# Anatomy of a Nanobody Interface on a Bacterial RNA-Binding Protein

The target was an RNA-binding protein from Betaproteobacteria; the sequence shown may be a single domain of it.

Target sequence: MSPIPATPFALRGEHITLDALLKATGLAGSGGEAKMLIQDGQVQVNGSPETRRGRKLRAGDEVVLGTARVLLQAGPAA

The binder was a nanobody, a single antibody domain that recognizes its partner mainly through three loops, CDR1, CDR2 and CDR3.

Starting nanobody: QVQLQESGGGLVQAGGSLRLSCAASGSISSDYIMGWYRQAPGKQREFVAISIGDVTFSAGSVKGRFTISRDNAKNTVYLQMNSLEPEDTAVYYCNVRNIGNNYWGQGTQVTVSA

Here is the predicted structure of the unmutated complex.
Amino acid sequence: MSPIPATPFALRGEHITLDALLKATGLAGSGGEAKMLIQDGQVQVNGSPETRRGRKLRAGDEVVLGTARVLLQAGPAA
Amino acid sequence: QVQLQESGGGLVQAGGSLRLSCAASGSISSDYIMGWYRQAPGKQREFVAISIGDVTFSAGSVKGRFTISRDNAKNTVYLQMNSLEPEDTAVYYCNVRNIGNNYWGQGTQVTVSA
């Protein structure tokens, strides 16, 4: 099994919403784009499809869209 | 540096088809998101379609009519546009991005006549 490379994302606070993460990483070009991807079931959180654009993500959560994988990490001043 | 070259735009009658191409040169990897956006006169630029790895997604207004495809070996993304309508008239922009990088092409004009 080949590992999927993960891109780390450092949280500024305690959490970020799923739609905000997609925008902040550039995986979605706009909030409307993020909403459509999420609601269509294209985005996984911790291995399961997530359709709530407001899903709160915290350090240790993993987001997958296609071959892109993002690992949330605590920020330096969290 | 990434350079983007769009081609395939032009004038077409309503109901017709066009295929847009965008070749990316320079240092990009397979994890870049490639896609198409468009801007009609007097409107904001809007999302059309993106390709993320093996996943594709299209805006609802073009679903079933436009198909995005990607050739990773050539770093090229395509937009097959079928059943074109006058409201599809716009400048179509290629976009290549990943976390931390965002590149845009110059745009290619698509004009759909009634």
């Amino acid at each position: 099994m080949s590992p999927i490379p993960a891109t780390p994302f450092a949280l500024r606070g305690e959490h970020i919403t799923l739609d905000a993460l997609l925008k902040a990483t550039g995986l979605a070009g706009s909030g409307g784009e993020a909403k459509m991807l999420i609601q269509d079931g294209q985005v996984q959180v911790n291995g399961s499809p997530e359709t709530r654009r407001g899903r709160k993500l915290r350090a240790g959560d993993e987001v997958v869209l296609g071959t892109a994988r993002v690992l949330l990490q605590a920020g330096p001043a969290a | 540096q990434v350079q983007l070259q769009e081609s395939g735009g032009g004038l077409v009658q309503a109901g017709g088809s066009l295929r847009l191409s965008c070749a990316a040169s320079g240092s990009i990897s397979s994890d870049y998101i490639m896609g198409w956006y468009r801007q009609a006169p007097g409107k904001q630029r809007e999302f059309v379609a993106i390709s993320i790895g093996d996943v594709t997604f299209s805006a609802g207004s073009v679903k079933g009519r436009f198909t995005i495809s990607r050739d990773n070996a050539k770093n090229t993304v395509y937009l097959q546009m079928n059943s074109l309508e006058p409201e599809d008239t716009a400048v179509y922009y290629c976009n290549v991005r990943n976390i931390g990088n965002n590149y845009w092409g110059q745009g290619t004009q698509v004009t759909v006549s009634a």

Residues are numbered sequentially along each chain as shown. The structures described here were modelled, and the binding outcomes were likewise computed from predicted interfaces; neither has been measured.

In the starting model, all three loops met the target. In CDR1, the binder's Ile33 lay against target Leu27. In CDR2, Ile50 covered Leu37, Ile52 met Leu65, Val55 met Gln42, and Phe57 rested on Met36, Leu37 and Asp40. In CDR3, the side chain of Arg97 formed a salt bridge with target Glu33 and hydrogen-bonded to the backbone of Gly26 and Leu27, while Ile99 sat against Thr7 and Thr25. Two framework residues contributed from beside the loops: Tyr37 hydrogen-bonded to Glu33, and Phe47 packed against Glu33 and Met36. The interface thus combined a greasy surface with one prominent charged pair. This design was the first reference.

## 1. Ser30→Leu

Carrying Ser30→Leu in CDR1, the complex was predicted to be about as stable as the reference, which was kept. Ser30 had made no steady contact with the target, and Leu30 only brushed target Thr67. The likely reason is that a greasy side chain gains little where it finds so little surface to cover.

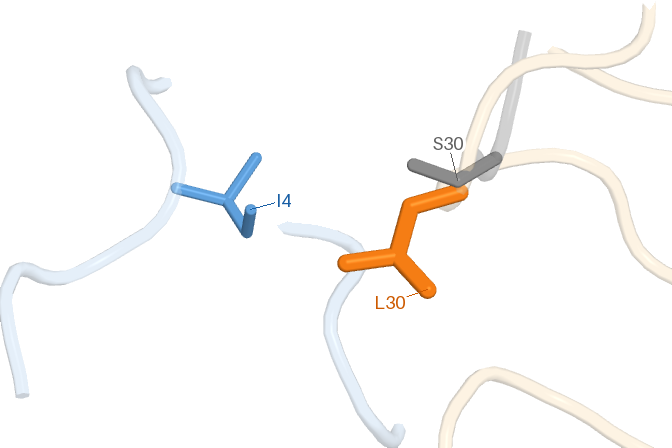
Close-up of Ser30→Leu near target Ile4, with the old side chain in gray, the new one in orange and the target residue in blue. Only one of the repeated predictions is pictured each time, with dashes for its possible hydrogen bonds; the text follows the consensus of the predictions, so the two can differ.

## 2. Ile33→Val and Ile99→Met

Consider Ile33→Val in CDR1 together with Ile99→Met in CDR3, a pair predicted to improve binding; this mutant became the reference. Val33 kept the contact with target Leu27. Residue 99 exchanged Thr7 for Phe9, stayed against Thr25, and now shared a backbone-to-backbone hydrogen bond with Thr25. Elsewhere, Tyr37 packed on Glu33, and Ile52 gained contact with Leu27 and a hydrogen bond from its backbone to Thr67. Methionine's long, flexible side chain may have suited the surface near Phe9, but the two mutations were not separated.

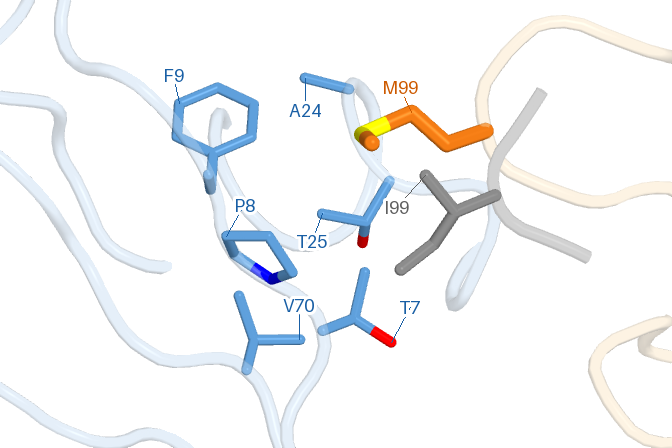
Close-up of Ile99→Met beside target Thr7, Phe9 and Thr25.

## 3. Ile50→Asn and Ile52→Phe

With Ile50→Asn and Ile52→Phe, both in CDR2, the binder was predicted to grip the target far worse, and the reference stood. Ile50 had lightly touched target Leu27, Glu33 and Leu37; Ile52 had packed on Leu27 and Leu65, its backbone hydrogen-bonded to Thr67. The mutant's placement was too uncertain to assign new contacts. Polar asparagine probably suited the greasy surroundings poorly, and phenylalanine may have been too bulky, though their shares cannot be divided.

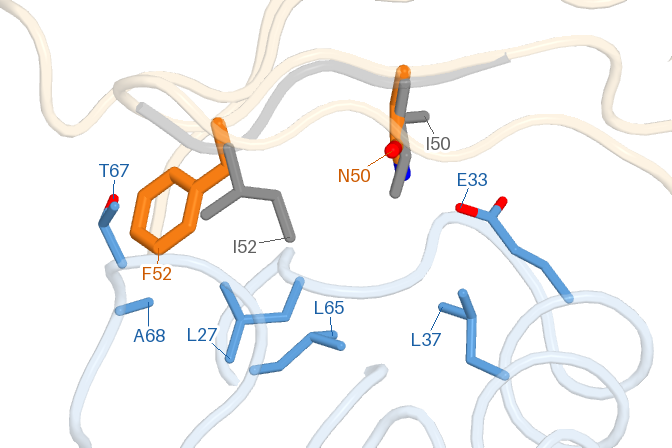
Close-up of Ile50→Asn and Ile52→Phe laid onto the earlier design's pose, with target Leu27, Leu37 and Leu65.

## 4. Asp54→Thr and Arg97→Ser

The binding of the mutant with Asp54→Thr in CDR2 and Arg97→Ser in CDR3 was predicted to fall far short of the reference, which was retained. Asp54 had made only glancing contact with target Thr67. Arg97 had done much more, pairing with Glu33, hydrogen-bonding to the backbone of Gly26 and Leu27, and packing on Gly26 and Ala28. No trustworthy new arrangement emerged. Serine is short and uncharged, so loss of the salt bridge is a plausible cause, but Asp54→Thr was not tested apart.

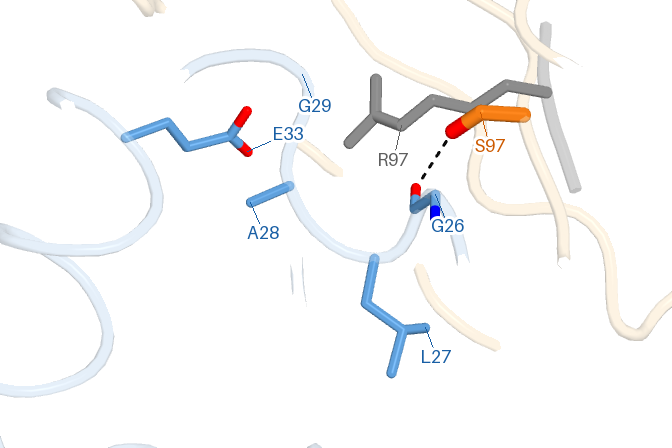
Close-up of Arg97→Ser, with target Gly26, Leu27 and Glu33.

## 5. Val55→Gly and Asn98→Gly

Carrying Val55→Gly in CDR2 and Asn98→Gly in CDR3, the complex was predicted to be far less stable than the reference, which remained in place. Val55 had packed on target Gly66, while Asn98 had lightly touched Thr25 and Gly26. The model gave no dependable position for the mutant. Glycine has no side chain to fill space and loosens the backbone, which may have harmed either loop; the contacts alone do not explain so large a drop.

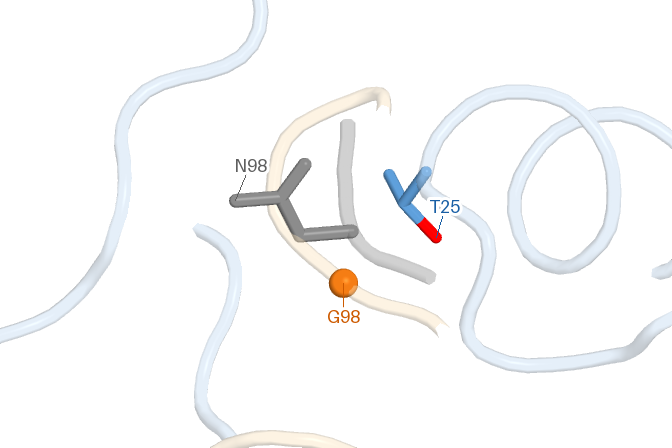
Close-up of Asn98→Gly beside target Thr25.

## 6. Ile52→Arg and Gly53→Asn

Consider Ile52→Arg and Gly53→Asn, neighbors in CDR2, a combination predicted to worsen binding greatly; the reference was unchanged. Ile52 had lain on target Leu27 and Leu65, with its backbone hydrogen-bonded to Thr67, and Gly53 had merely grazed Thr67. The new contacts could not be read with confidence. A charged arginine was probably a poor replacement for a greasy side chain facing two leucines, although Gly53→Asn may also have contributed.

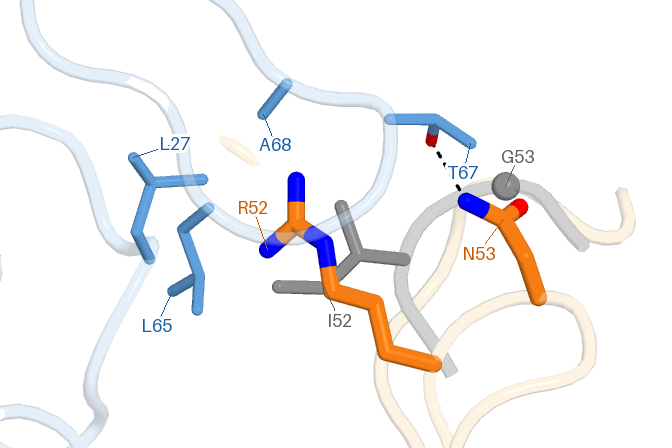
Close-up of Ile52→Arg and Gly53→Asn, with target Leu27, Leu65 and Thr67.

## 7. Gly53→Gln and Arg97→Lys

With Gly53→Gln in CDR2 and Arg97→Lys in CDR3, the nanobody was predicted to hold the target far less well, so the reference was kept. Gly53 had only skimmed target Thr67. Arg97 had combined its salt bridge to Glu33 with hydrogen bonds to the backbone of Gly26 and Leu27. The modelled complex was too unsure to show what replaced them. Lysine is also positively charged, so charge loss cannot be the explanation, and this pair does not reveal which mutation mattered more.

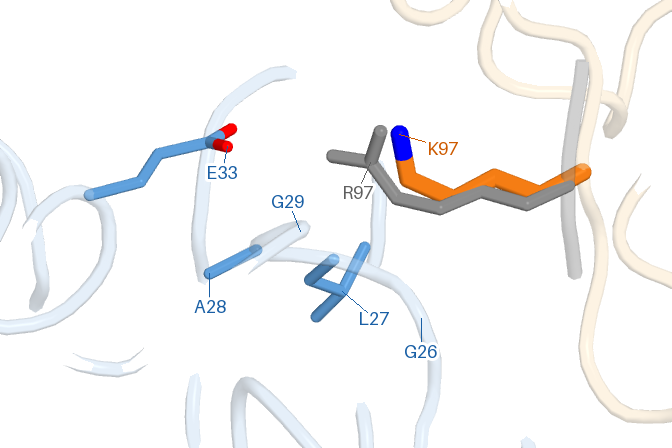
Close-up of Arg97→Lys laid onto the earlier design's pose, with target Gly26, Leu27 and Glu33.

## 8. Arg97→Thr

The binding of the Arg97→Thr mutant was predicted to be far weaker than that of the reference, which stood. Here the CDR3 position was changed alone. Arg97 had joined target Glu33 through a salt bridge, reached the backbone of Gly26 and Leu27 with hydrogen bonds, and packed on Gly26 and Ala28. No reliable substitute contacts could be assigned. Threonine is shorter and carries no charge, so it probably could not replace the pairing with Glu33.

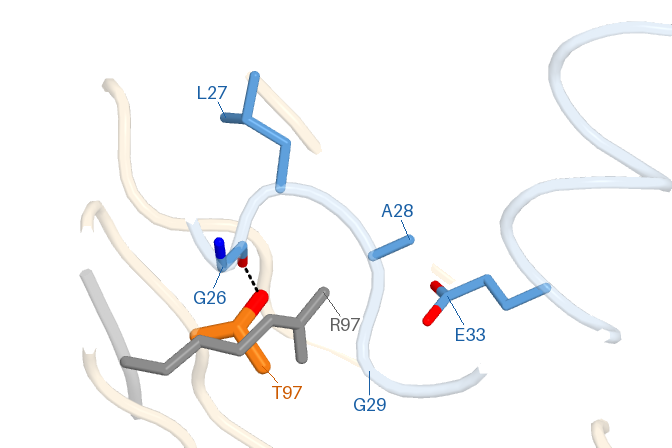
Close-up of Arg97→Thr, with target Gly26, Leu27 and Glu33.

## 9. Phe57→Tyr and Met99→Ala

Carrying Phe57→Tyr in CDR2 and Met99→Ala in CDR3, the complex was predicted to be much less stable than the reference, which was not replaced. Phe57 had rested on target Leu37, Gln42, Leu65 and Gly66. Met99 had packed on Phe9 and Thr25 and shared a backbone hydrogen bond with Thr25. The mutant's pose was not clear enough to trace these contacts. Alanine's small side chain likely sacrificed packing, but the added tyrosine hydroxyl may also have been unfavorable.

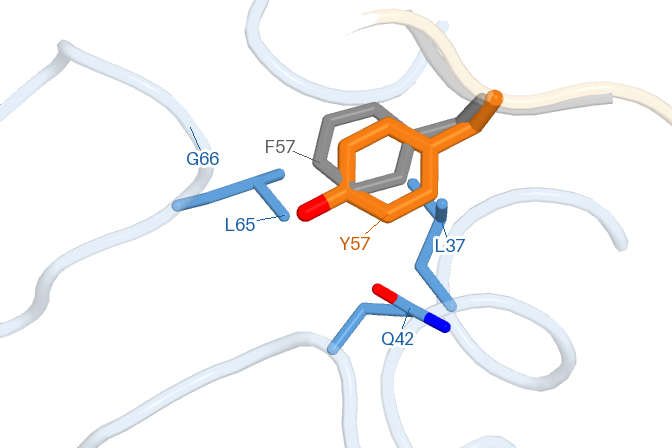
Close-up of Phe57→Tyr laid onto the earlier design's pose, with target Leu37, Gln42 and Leu65.

## 10. Ile50→Tyr

Consider Ile50→Tyr in CDR2, a mutation predicted to worsen binding; the reference was retained. Ile50 had only lightly touched target Leu27, Glu33 and Leu37, whereas Tyr50 packed firmly on Leu37. Around it, Ser30 gained a backbone hydrogen bond to Thr67, and Phe57 moved onto Met36 and Asp40 but left Gln42. Ile52 lost both Leu27 and its backbone hydrogen bond to Thr67. The larger aromatic ring may have disturbed its neighbors, outweighing its own better contact.

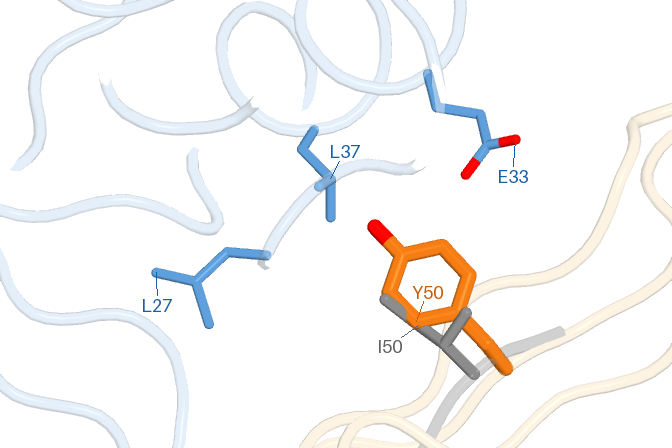
Close-up of Ile50→Tyr, with target Leu27, Glu33 and Leu37.

## 11. Ile52→Leu and Met99→Ile

With Ile52→Leu in CDR2 and Met99→Ile in CDR3, the nanobody was predicted to grip the target worse, and the reference held its place. Leu52 kept target Leu65 and added Gly66, but lost Leu27 and the backbone hydrogen bond to Thr67. Ile99 packed on Thr7, Thr25 and Leu27, giving up Phe9 and the backbone hydrogen bond with Thr25. Ile50 gained Leu37, and Phe57 gained Met36 and Asp40 while losing Gln42 and Leu65; Tyr37 no longer packed on Glu33. Both new side chains were still greasy, so the decline may reflect shape rather than polarity, with neither mutation singled out.

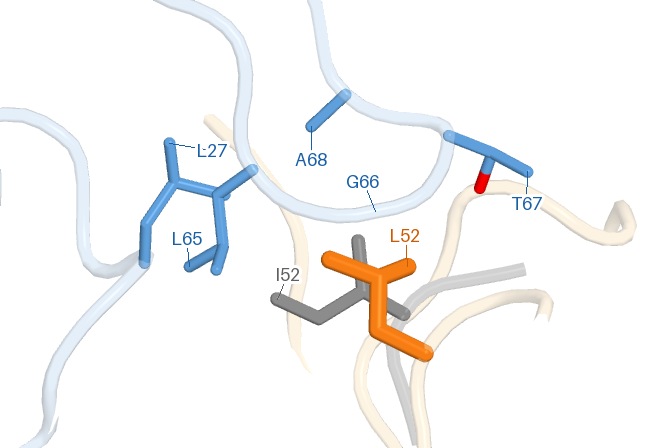
Close-up of Ile52→Leu, with target Leu27, Leu65 and Thr67.

## 12. Val33→Leu

The binding of the Val33→Leu mutant was predicted to fall below that of the reference, which was kept. Val33, in CDR1, had packed on target Leu27; Leu33 made only slight contact there. Ile50 gained Leu37, and Phe57 gained Met36 and Asp40, but Tyr37 ceased to pack on Glu33, and Ile52 lost Leu27 and its backbone hydrogen bond to Thr67. Leucine is as greasy as valine but larger, so its size probably fitted this spot less well.

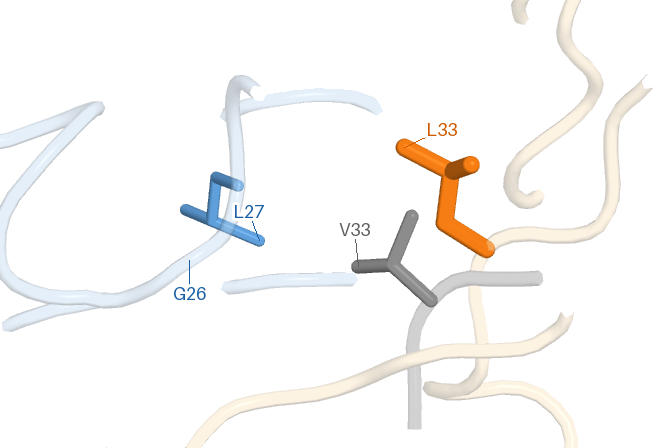
Close-up of Val33→Leu, with target Gly26 and Leu27.

## 13. Arg97→Pro

Carrying Arg97→Pro in CDR3, the complex was predicted to be far less stable than the reference, which was left unchanged. The mutation removed the side chain that had paired with target Glu33, hydrogen-bonded to the backbone of Gly26 and Leu27, and covered Gly26 and Ala28. The resulting pose was too doubtful for new contacts to be named. Proline has neither a charge nor a polar side chain, which probably left Glu33 without its partner.

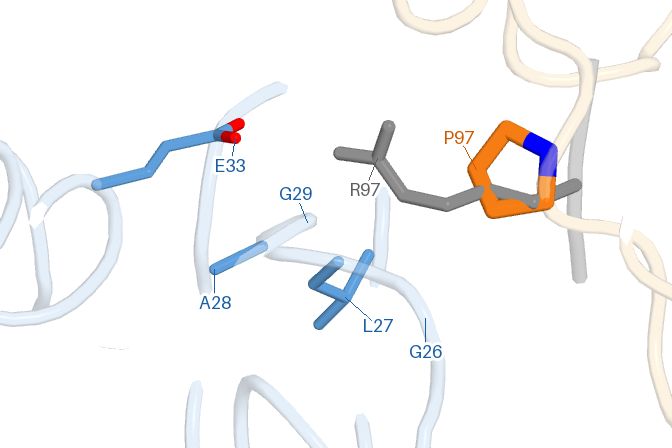
Close-up of Arg97→Pro laid onto the earlier design's pose, with target Gly26, Leu27 and Glu33.

## 14. Phe57→Leu

Consider Phe57→Leu in CDR2, a mutation predicted to improve binding; its mutant became the new reference. Phe57 had spread over target Leu37, Gln42, Leu65 and Gly66. Leu57 kept Leu37 and turned to Glu33 and Met36, while Val55 took up contact with Gln42. There were losses too: the hydrogen bonds from Ile52's backbone to Thr67 and from Arg97 to the backbone of Leu27, and Arg97's packing on Ala28. The smaller, non-aromatic leucine may simply have fitted better beside Met36 and Leu37.

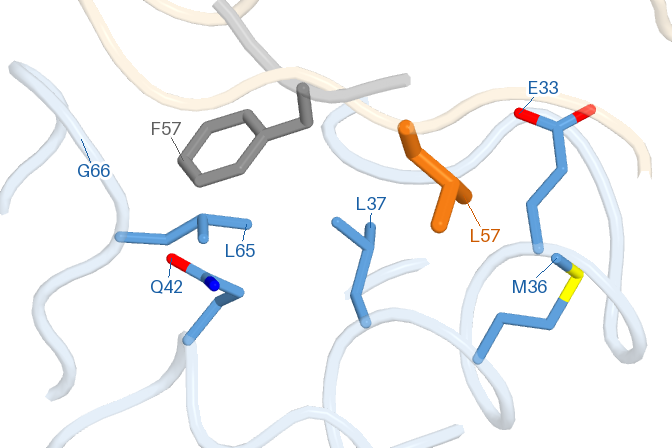
Close-up of Phe57→Leu, with target Met36, Leu37 and Leu65.

## 15. Asp31→Thr and Ile52→Leu

With Asp31→Thr in CDR1 and Ile52→Leu in CDR2, the nanobody was predicted to grip the target better, and this mutant replaced the reference. Asp31 had touched target Thr67 only lightly; Thr31 grazed both Ile4 and Thr67. Leu52 preserved Ile52's packing on Leu65. Ile50 now packed on Leu37, and the backbone of Thr56 hydrogen-bonded to Gln42. Removing aspartate's charge beside greasy Ile4 may have helped, but the mutations came together and neither can claim the gain.

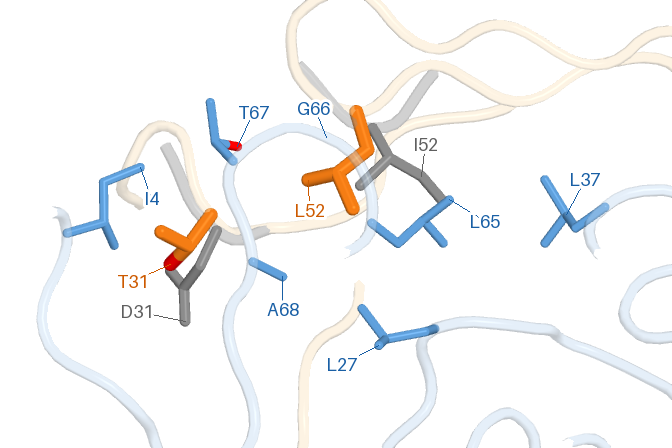
Close-up of Asp31→Thr and Ile52→Leu, with target Ile4, Leu65 and Thr67.

## 16. Leu57→Tyr and Asn98→Asp

The binding of the mutant with Leu57→Tyr in CDR2 and Asn98→Asp in CDR3 was predicted to be far poorer than that of the reference, which stood. Leu57 had packed on target Met36 and Leu37, and Asn98 had brushed Thr25 and Gly26. The model offered no firm view of the altered interface. Tyrosine's bulk and hydroxyl may have suited the greasy patch poorly, but aspartate's new negative charge is an equally open explanation.

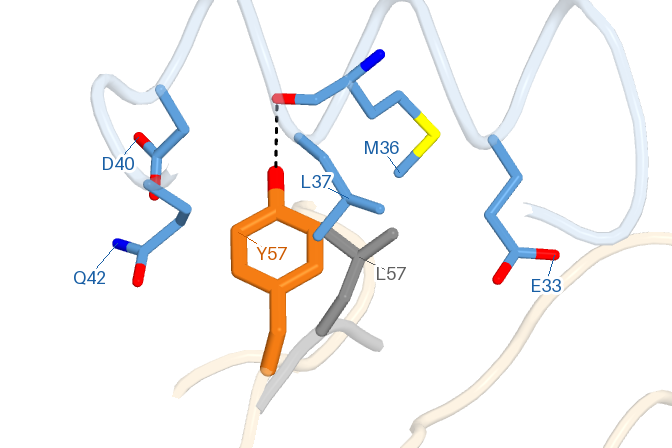
Close-up of Leu57→Tyr, with target Met36, Leu37 and Asp40.

## 17. Ser30→Leu, on the newer reference

Carrying Ser30→Leu in CDR1, the complex was predicted to be about as stable as the reference, which did not change. In this background, the backbone of Ser30 hydrogen-bonded to target Thr67, and the backbone of Leu30 did the same. Because that bond did not depend on the side chain, the swap probably had little to disturb.

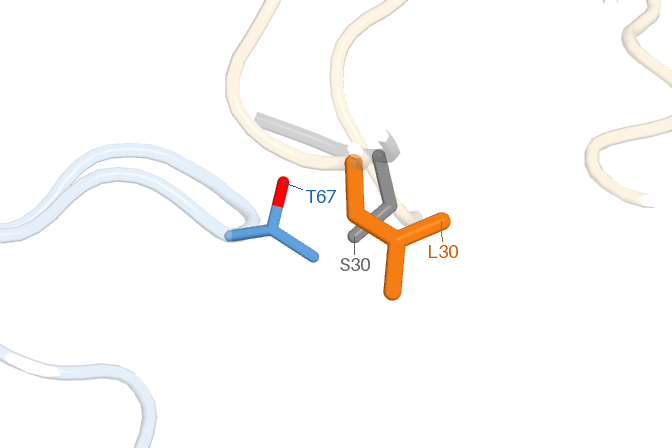
Close-up of Ser30→Leu beside target Thr67.

## 18. Arg97→Lys, alone

Consider Arg97→Lys in CDR3, this time without a companion, a mutation predicted to worsen binding greatly; the reference was kept. Arg97 had made a salt bridge with target Glu33, hydrogen-bonded to the backbone of Gly26, and packed on Gly26. Lys97 retained only the packing. Tyr37 also stopped packing on Glu33, and Ile50 on Leu37. Lysine shares arginine's charge but has a different end group with fewer hydrogen-bonding positions, which may be why it could not do the same work.

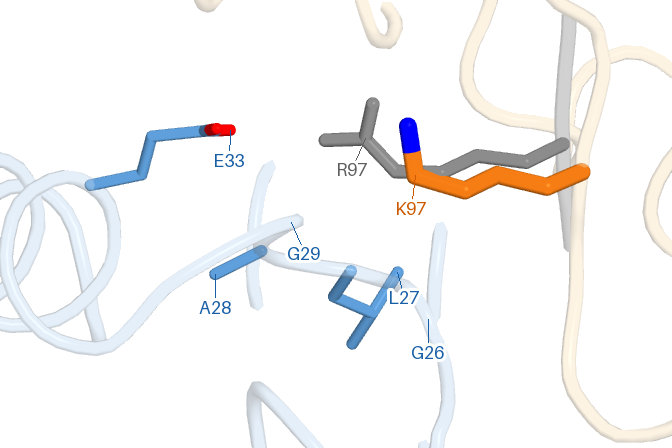
Close-up of Arg97→Lys, with target Gly26, Leu27 and Glu33.

## The final design and what the target wants

The best design overall was the mutant from section 15, carrying Asp31→Thr, Ile33→Val, Ile52→Leu, Phe57→Leu and Ile99→Met relative to the start. It was predicted to bind far better than the starting nanobody, with moderate confidence in the modelled interface.

Final nanobody: QVQLQESGGGLVQAGGSLRLSCAASGSISSTYVMGWYRQAPGKQREFVAISLGDVTLSAGSVKGRFTISRDNAKNTVYLQMNSLEPEDTAVYYCNVRNMGNNYWGQGTQVTVSA

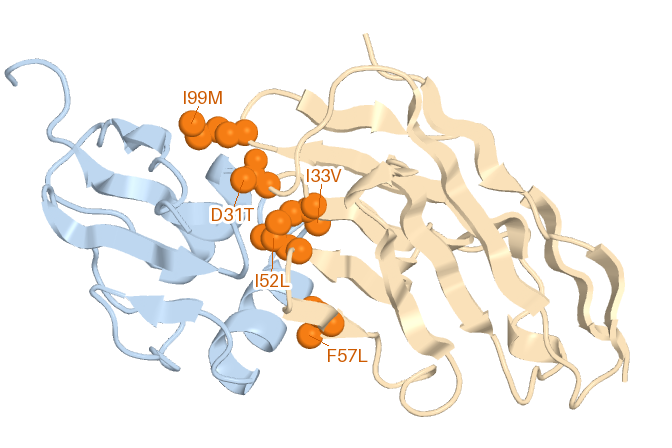
The whole final complex, with the target in pale blue, the binder in pale orange and the side chains that differ from the start as orange spheres.

The predictions favor a binder that pairs one well-placed arginine with a close-fitting greasy surface. Position 97 was the clearest requirement: arginine engaged target Glu33 and the backbone of Gly26, and serine, threonine, proline and lysine all fared far worse. Positive charge alone was not enough.

Around that anchor, the target's Leu27, Met36, Leu37 and Leu65 call for aliphatic side chains of the right size. At position 33, valine was favored over leucine. At position 57, leucine was favored over phenylalanine, while tyrosine appeared only in failing pairs. Position 50 is best left as isoleucine: tyrosine was predicted to be worse, and asparagine failed alongside another change. Position 52 accepted leucine in the final background, but an earlier pairing with Met99→Ile did worse; phenylalanine and arginine occurred only in pairs that fared far worse. Methionine at position 99 belongs to the best design, though its own share was never isolated.

Position 30 tolerated either serine or leucine. Changes at 53, 54, 55 and 98 came only in poor combinations, so caution is wiser than a firm rule there. Above all, the predictions advise against giving up Arg97, or putting polar or oversized side chains into the greasy surface, merely to gain one new contact.